A helical minibinder against BLOC-1 subunit 7

The starting design was a 92-residue minibinder that laid two helices against the helices of its target, biogenesis of lysosome-related organelles complex 1 (BLOC-1) subunit 7 from Cimicomorpha. Every structure and binding outcome here was computed, and none was measured at the bench.

Target sequence: MDPETGSTNTSLEDKTDDFCENPTRDSLAEGLMSVLKPTIDQLDERVRTTRVSQLELKQQLESLSEDLKNITYEQNSPLDLEVYSQKLLNSRHKITVVSNILQAAQGID

Starting design: EEEEAEEAIEEFFEIIDEILDLAAELLALKAAFKKGGNPSQKKKLKKGIKNLQKVNERLLKELAALKGVDDEEVVVERPQKKKKVSKKVLSD

The binder's first helix ran along the target from Leu102 back to Leu81, presenting a hydrophobic stripe that included Ala8, Phe12, Ile15, Ile19, Leu22, Leu26 and Leu29. Its second helix followed the target from Gln75 back to Arg46. Salt bridges joined binder Glu18 to target Lys94 and binder Arg58 to target Glu56. Each set of binder mutations was made on the working design, meaning the best one up to that point, and compared with it.

The first design combined p.Glu1Ser and p.Leu59Thr, and its predicted affinity was much higher. Residue 1 only grazed target Ala105 in either form. On the second helix, Leu59 had rested against target Ser53 and Leu57. Threonine kept those contacts and added a hydrogen bond to the Ser53 backbone, while binder Leu52 and Asn56 gained packing nearby. The new hydroxyl is a plausible explanation, although the mutations were not separated. Both were carried forward.

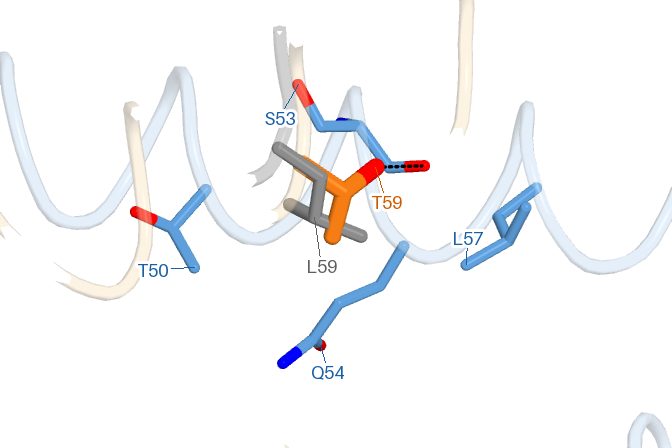
The p.Leu59Thr site, with the old side chain in gray, the new one in orange, and target Thr50, Ser53, Gln54 and Leu57 in blue. Here and below, any dashes link polar atoms that lie close in one sampled model; a bond that most other predictions lack is treated as absent in the text.

With p.Gln41Val and p.Glu62Ala, predicted affinity was much lower, and the binder could not be placed reliably. Gln41 had touched target Ile71 and hydrogen-bonded to Glu74, while Glu62 had hydrogen-bonded to target Thr49. Neither new side chain can make such bonds, so either loss could have mattered. The pair was dropped.

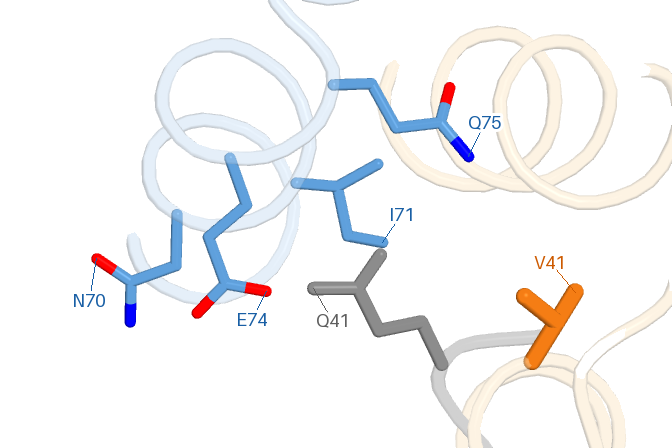
The p.Gln41Val mutation, overlaid on the earlier pose, with target Asn70, Ile71, Glu74 and Gln75.

Next came p.Leu26Ile, p.Asn51Gln, p.Val69Leu and p.Val74Lys, which together gave higher predicted affinity. Ile26 retained target Leu68 and Tyr84 and also reached Leu88. Gln51 settled against target Gln60, which asparagine had only brushed. Leu69 extended valine's contact with target Leu43 to Gln42 and Arg46, and residue 74 stayed clear of the interface. Fuller packing probably helped, though no single mutation can take the credit. All four entered the working design.

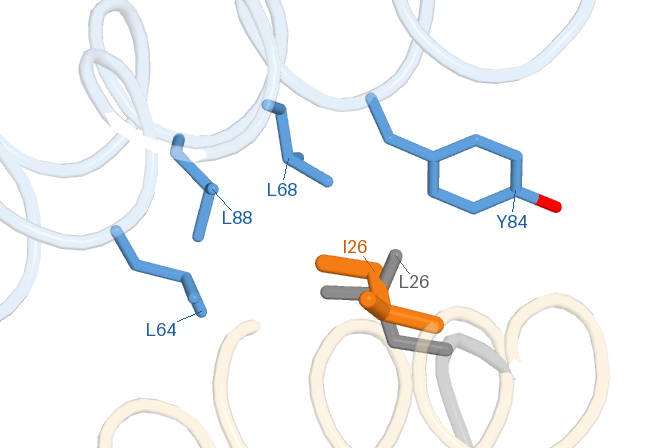
The p.Leu26Ile site among target Leu64, Leu68, Tyr84 and Leu88.

The single mutation p.Asp70Leu sharply lowered predicted affinity and was discarded. Asp70, on the second helix, had no lasting contact with the target, and the variant gave no trustworthy pose. The contacts do not explain this loss.

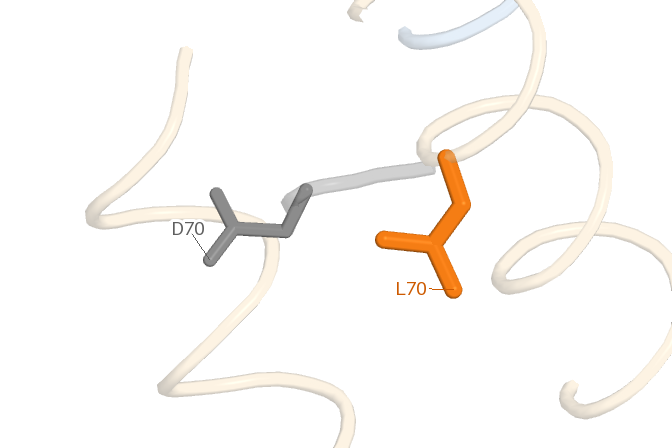
The p.Asp70Leu mutation, overlaid on the earlier pose, with no target residue close enough to draw.

Predicted affinity was higher with p.Val55Leu, which was kept. Valine had lain against target Glu56, Leu57 and Gln60, and leucine touched Glu56 and Gln60 in this model. The backbone of binder Gly48 gained a hydrogen bond to target Gln60, while binder Ile9 and Phe33 lost some packing. With contacts so mixed, leucine's greater preference for a helix may have contributed.

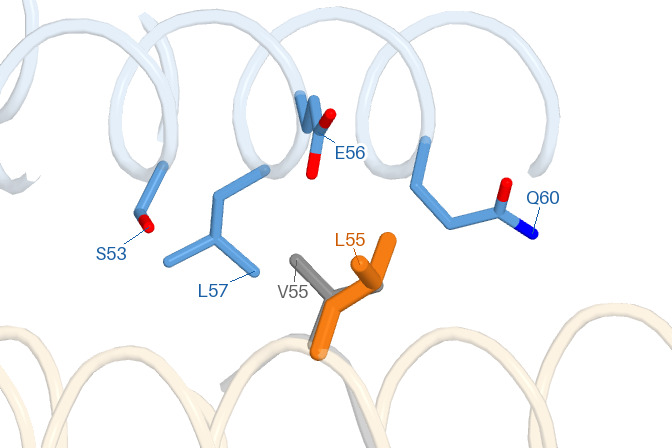
The p.Val55Leu site beside target Ser53, Glu56, Leu57 and Gln60.

On the first helix, p.Phe12Ser raised predicted affinity and joined the working design. The phenylalanine ring had sat against target Gln54, Ile95 and Val98, whereas serine scarcely reached Gln54 and Val98. Binder Ala8 and Ile15, however, now packed against target Val98, and binder Phe33 regained target Ile71, although Thr59 lost its packing against target Ser53. Removing the ring may have let its neighbours seat better.

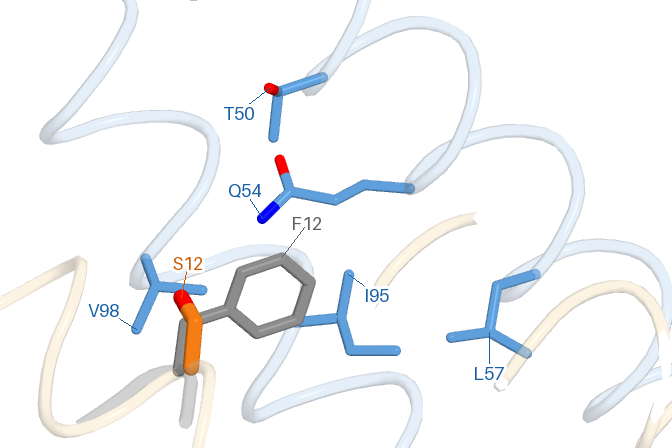
The p.Phe12Ser site with target Thr50, Gln54, Leu57, Ile95 and Val98.

A design carrying p.Ser12Ala, p.Lys44Glu, p.Ala65Leu and p.Leu66Tyr had much lower predicted affinity and was set aside. No dependable pose emerged, leaving only the old contacts as clues. Lys44 had formed a salt bridge with target Asp67, which glutamate would be expected to repel. Leu66 had nestled among target Arg46, Val47, Thr50 and Leu102, where tyrosine might not fit. The changes at Ser12, near target Val98, and Ala65, against target Arg46, could also have contributed.

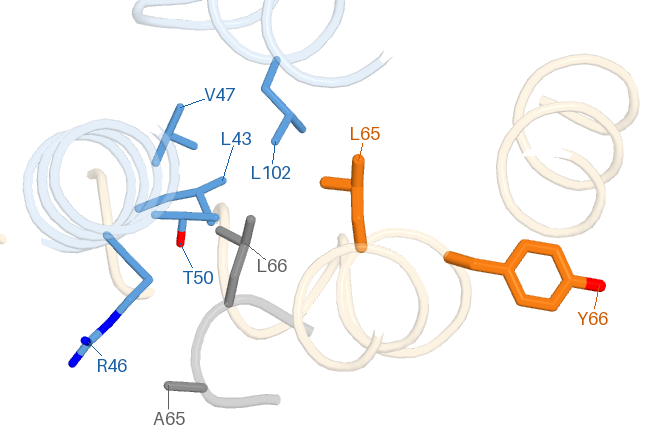
The p.Leu66Tyr and p.Ala65Leu mutations, overlaid on the earlier pose, with target Leu43, Arg46, Val47, Thr50 and Leu102.

Pairing p.Arg58Lys with p.Ala65Glu left predicted affinity about the same. Lysine preserved the salt bridge to target Glu56, and Glu65 added one to target Arg46 while keeping alanine's packing there. An exposed ion pair often gains little over the same charges in water, which may be why no benefit appeared. Neither mutation was retained.

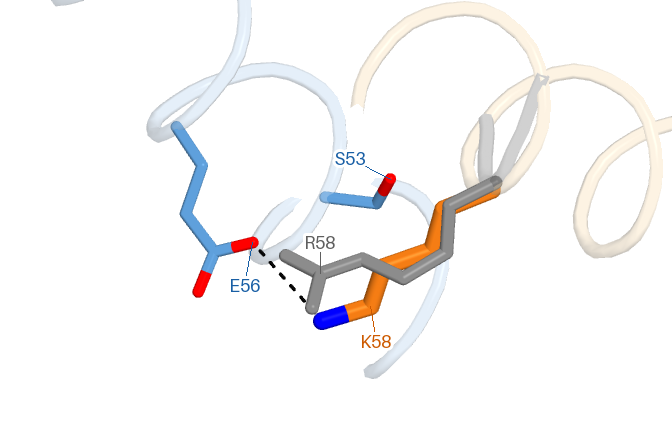
The p.Arg58Lys site opposite target Ser53 and Glu56.

After p.Leu22Ile, predicted affinity was essentially unchanged, and leucine stayed. Isoleucine held on to target Lys87 and Leu88 but lost Tyr84. Binder Glu18 gained a hydrogen bond to target Ser91 and binder Glu25 a salt bridge to target Lys87, while Ile26 and Phe33 of the binder gave up some packing. These changes may have cancelled out.

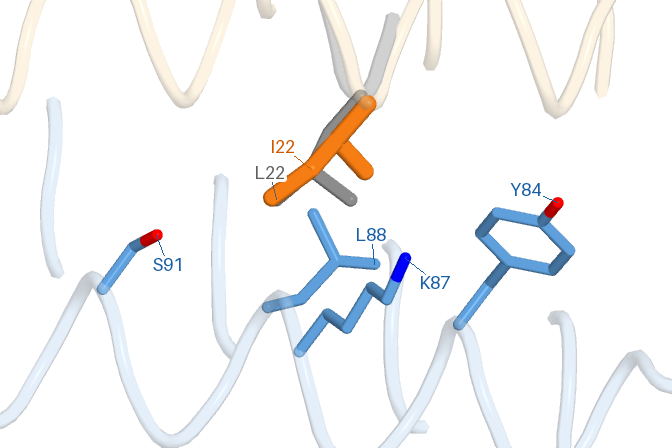
The p.Leu22Ile site with target Tyr84, Lys87, Leu88 and Ser91.

The mutations p.Ala5Ile and p.Ser91Asn made no appreciable difference to predicted affinity and were not kept. Ala5 had skimmed target Ile101, Leu102 and Ala105. Isoleucine made firmer contact with Ala105, but binder Ala8 lost target Val98. Binder residue 91 had no steady partner on the target in either form.

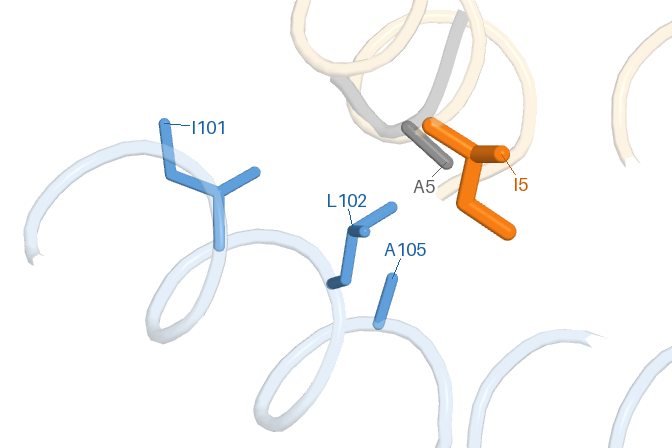
The p.Ala5Ile site near target Ile101, Leu102 and Ala105.

With p.Glu62Ala and p.Lys88Ala, predicted affinity held level, so the working design stood. Glu62 had made a salt bridge to target Arg46 and a hydrogen bond to Thr49. Alanine gave these up but still touched target Thr50 and hydrogen-bonded to it through the backbone, and the backbone of binder Ala65 bonded to target Arg46. Binder residue 88 remained outside the interface. This tolerance points to p.Gln41Val as the likelier cause of the earlier loss, though the surrounding sequence had since changed.

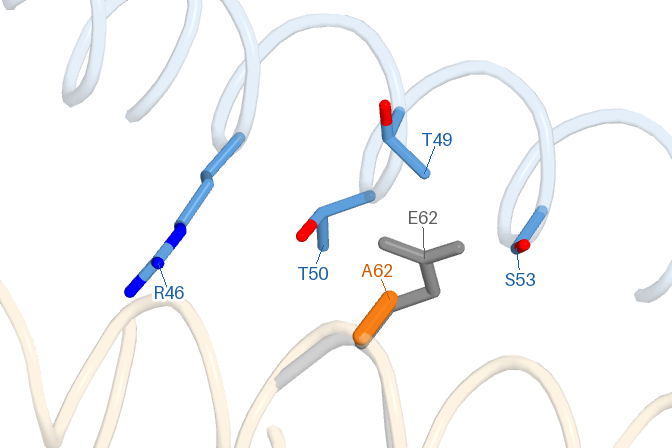
The p.Glu62Ala site with target Arg46, Thr49, Thr50 and Ser53.

Further along the second helix, p.Arg78Leu gave much the same predicted affinity and was not adopted. Neither arginine nor leucine engaged the target there.

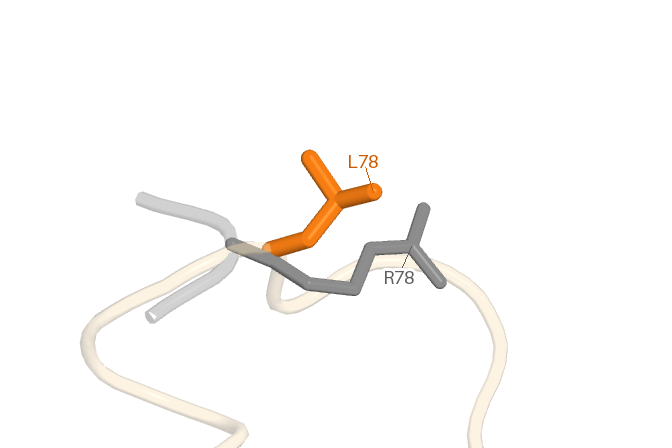
The p.Arg78Leu site, with no target residue near enough to show.

For p.Asn56Leu, predicted affinity was much lower. Asparagine had only brushed target Leu57. Leucine packed against it, but the binder shifted: Ile19 lost target Leu57, Ile26 lost target Leu68, and Thr59 lost its backbone hydrogen bond to target Ser53. The bulkier, nonpolar side chain seems to have gained a local contact at the expense of the fit of both helices. Asparagine was retained.

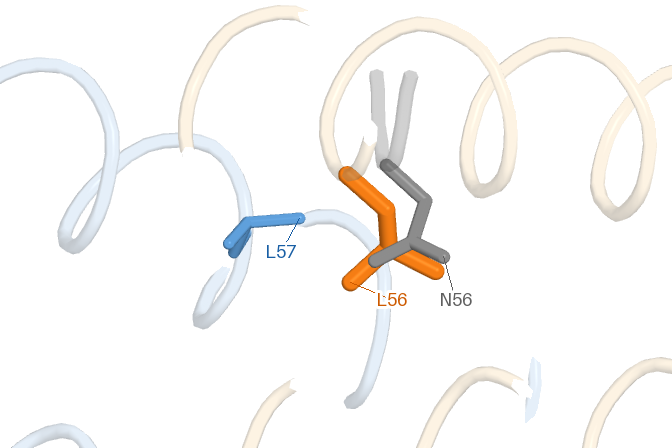
The p.Asn56Leu site next to target Leu57.

Made alone, p.Arg58Lys left predicted affinity about where it was. Both side chains formed the salt bridge to target Glu56, suggesting that either positive group serves. The working design kept arginine.

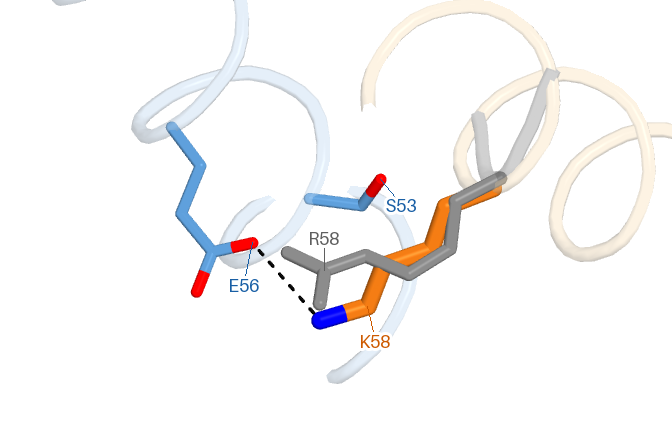
The p.Arg58Lys mutation with target Ser53 and Glu56.

The combination of p.Lys44Arg, p.Leu52Met, p.Leu66Met and p.Glu73Met produced no clear change in predicted affinity and was left behind. Arg44 maintained the salt bridge to target Asp67, and Met66 had the same neighbours as leucine. Met52 kept target Leu61 and Leu64 while trading Gln60 for Leu88. Where Glu73 had grazed target Leu43, methionine reached Leu36, Thr39 and Ile40, and binder Val76 also met target Leu36. Binder Thr59, however, lost its hydrogen bond to the target Ser53 backbone and its contact with Leu57, perhaps offsetting the longer interface.

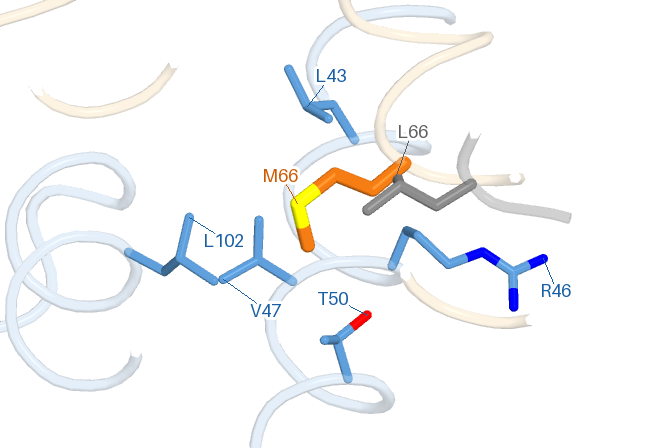
The p.Leu66Met site among target Leu43, Arg46, Val47, Thr50 and Leu102.

Introducing p.Ser12Leu with p.Lys88Ala made predicted affinity far lower, and the design, which had no reliable pose, was rejected. Binder Lys88 lay off the interface and had been replaced before without apparent cost, so suspicion falls on leucine at position 12, facing target Gln54 and Val98. Size alone cannot explain it, since designs with the larger phenylalanine had docked. Leucine's branched shape may suit the site poorly.

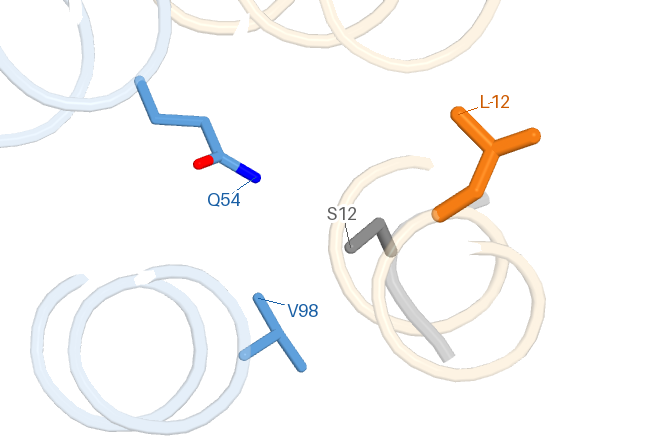
The p.Ser12Leu mutation, overlaid on the earlier pose, with target Gln54 and Val98.

Predicted affinity hardly moved with p.Leu55Asp and p.Glu73Ile, and neither was carried forward. Asp55 still touched target Leu57, but lost leucine's packing against Glu56 and Gln60 and put a negative charge beside Glu56. Ile73 packed against target Thr39 and Leu43, where glutamate had made little contact, and binder Leu69 lost target Arg46. A gain at position 73 may have masked a cost at 55, or both may have mattered little.

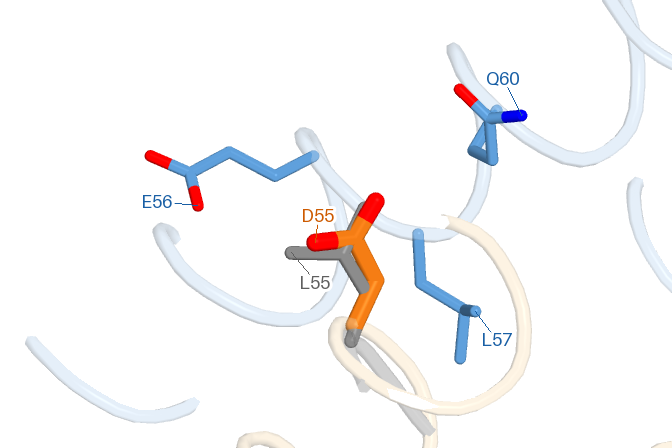
The p.Leu55Asp site with target Glu56, Leu57 and Gln60.

The p.Gln53Leu design was comparable to the working design in predicted affinity and did not replace it. Neither side chain made sustained contact with the target, and a new hydrogen bond from binder Glu18 to target Ser91 brought no evident advantage.

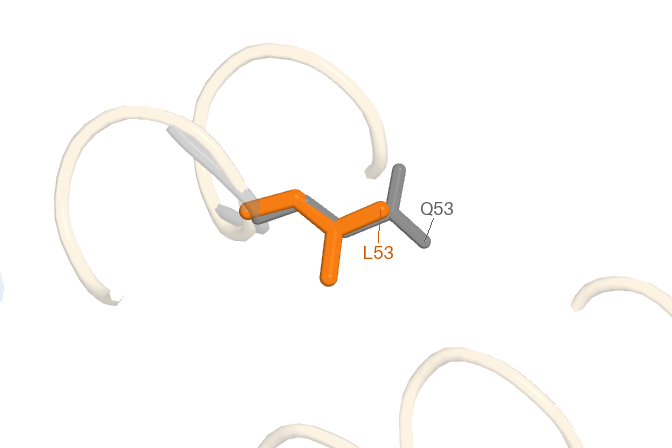
The p.Gln53Leu site, with no target residue within drawing distance.

The best design overall therefore carried p.Glu1Ser, p.Phe12Ser, p.Leu26Ile, p.Asn51Gln, p.Val55Leu, p.Leu59Thr, p.Val69Leu and p.Val74Lys. Its predicted affinity was much higher than that of the starting design, and its interface was modelled with confidence.

Final design: SEEEAEEAIEESFEIIDEILDLAAEILALKAAFKKGGNPSQKKKLKKGIKQLQKLNERTLKELAALKGLDDEEKVVERPQKKKKVSKKVLSD

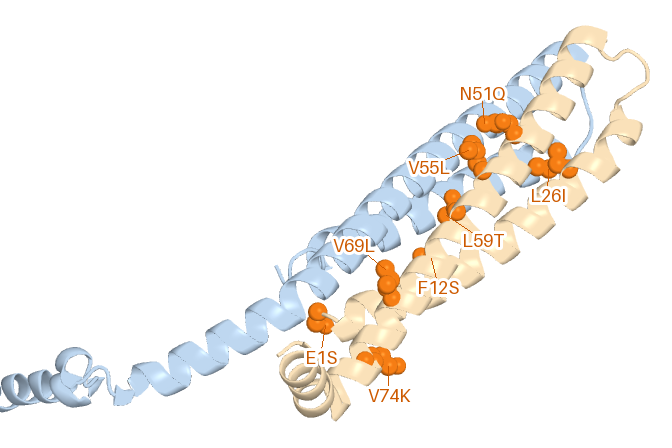
The whole final complex, with the target in pale blue, the binder in pale orange, and side chains that differ from the start as orange spheres.

Against this target, the predictions favor two helices with a largely aliphatic contact face. Binder positions 15, 19, 22, 26 and 29 cover the target surface around Tyr84, Leu88, Ser91 and Ile95, while positions 45, 49 and 52 meet target Leu61, Leu64 and Leu68. Leucine suits binder positions 55, 66 and 69, and methionine appears acceptable at 52 and 66. The favored polar residues are serine at 12, glutamine at 41 for target Glu74, and threonine at 59 for target Ser53, though the latter two were changed only in combinations. The favored designs also keep complementary charges, with glutamate at 18 facing target Lys94, and lysine or arginine at 44 and 58 facing target Asp67 and Glu56.

The predictions argue against leucine at binder positions 56 and 70, and probably at 12. They cast less certain doubt on valine at 41, glutamate at 44 and tyrosine at 66. Extra contacts at the edges brought no clear gain in predicted affinity, so what the models appear to favor is a side chain that keeps both helices well seated, even if it touches little of the target itself.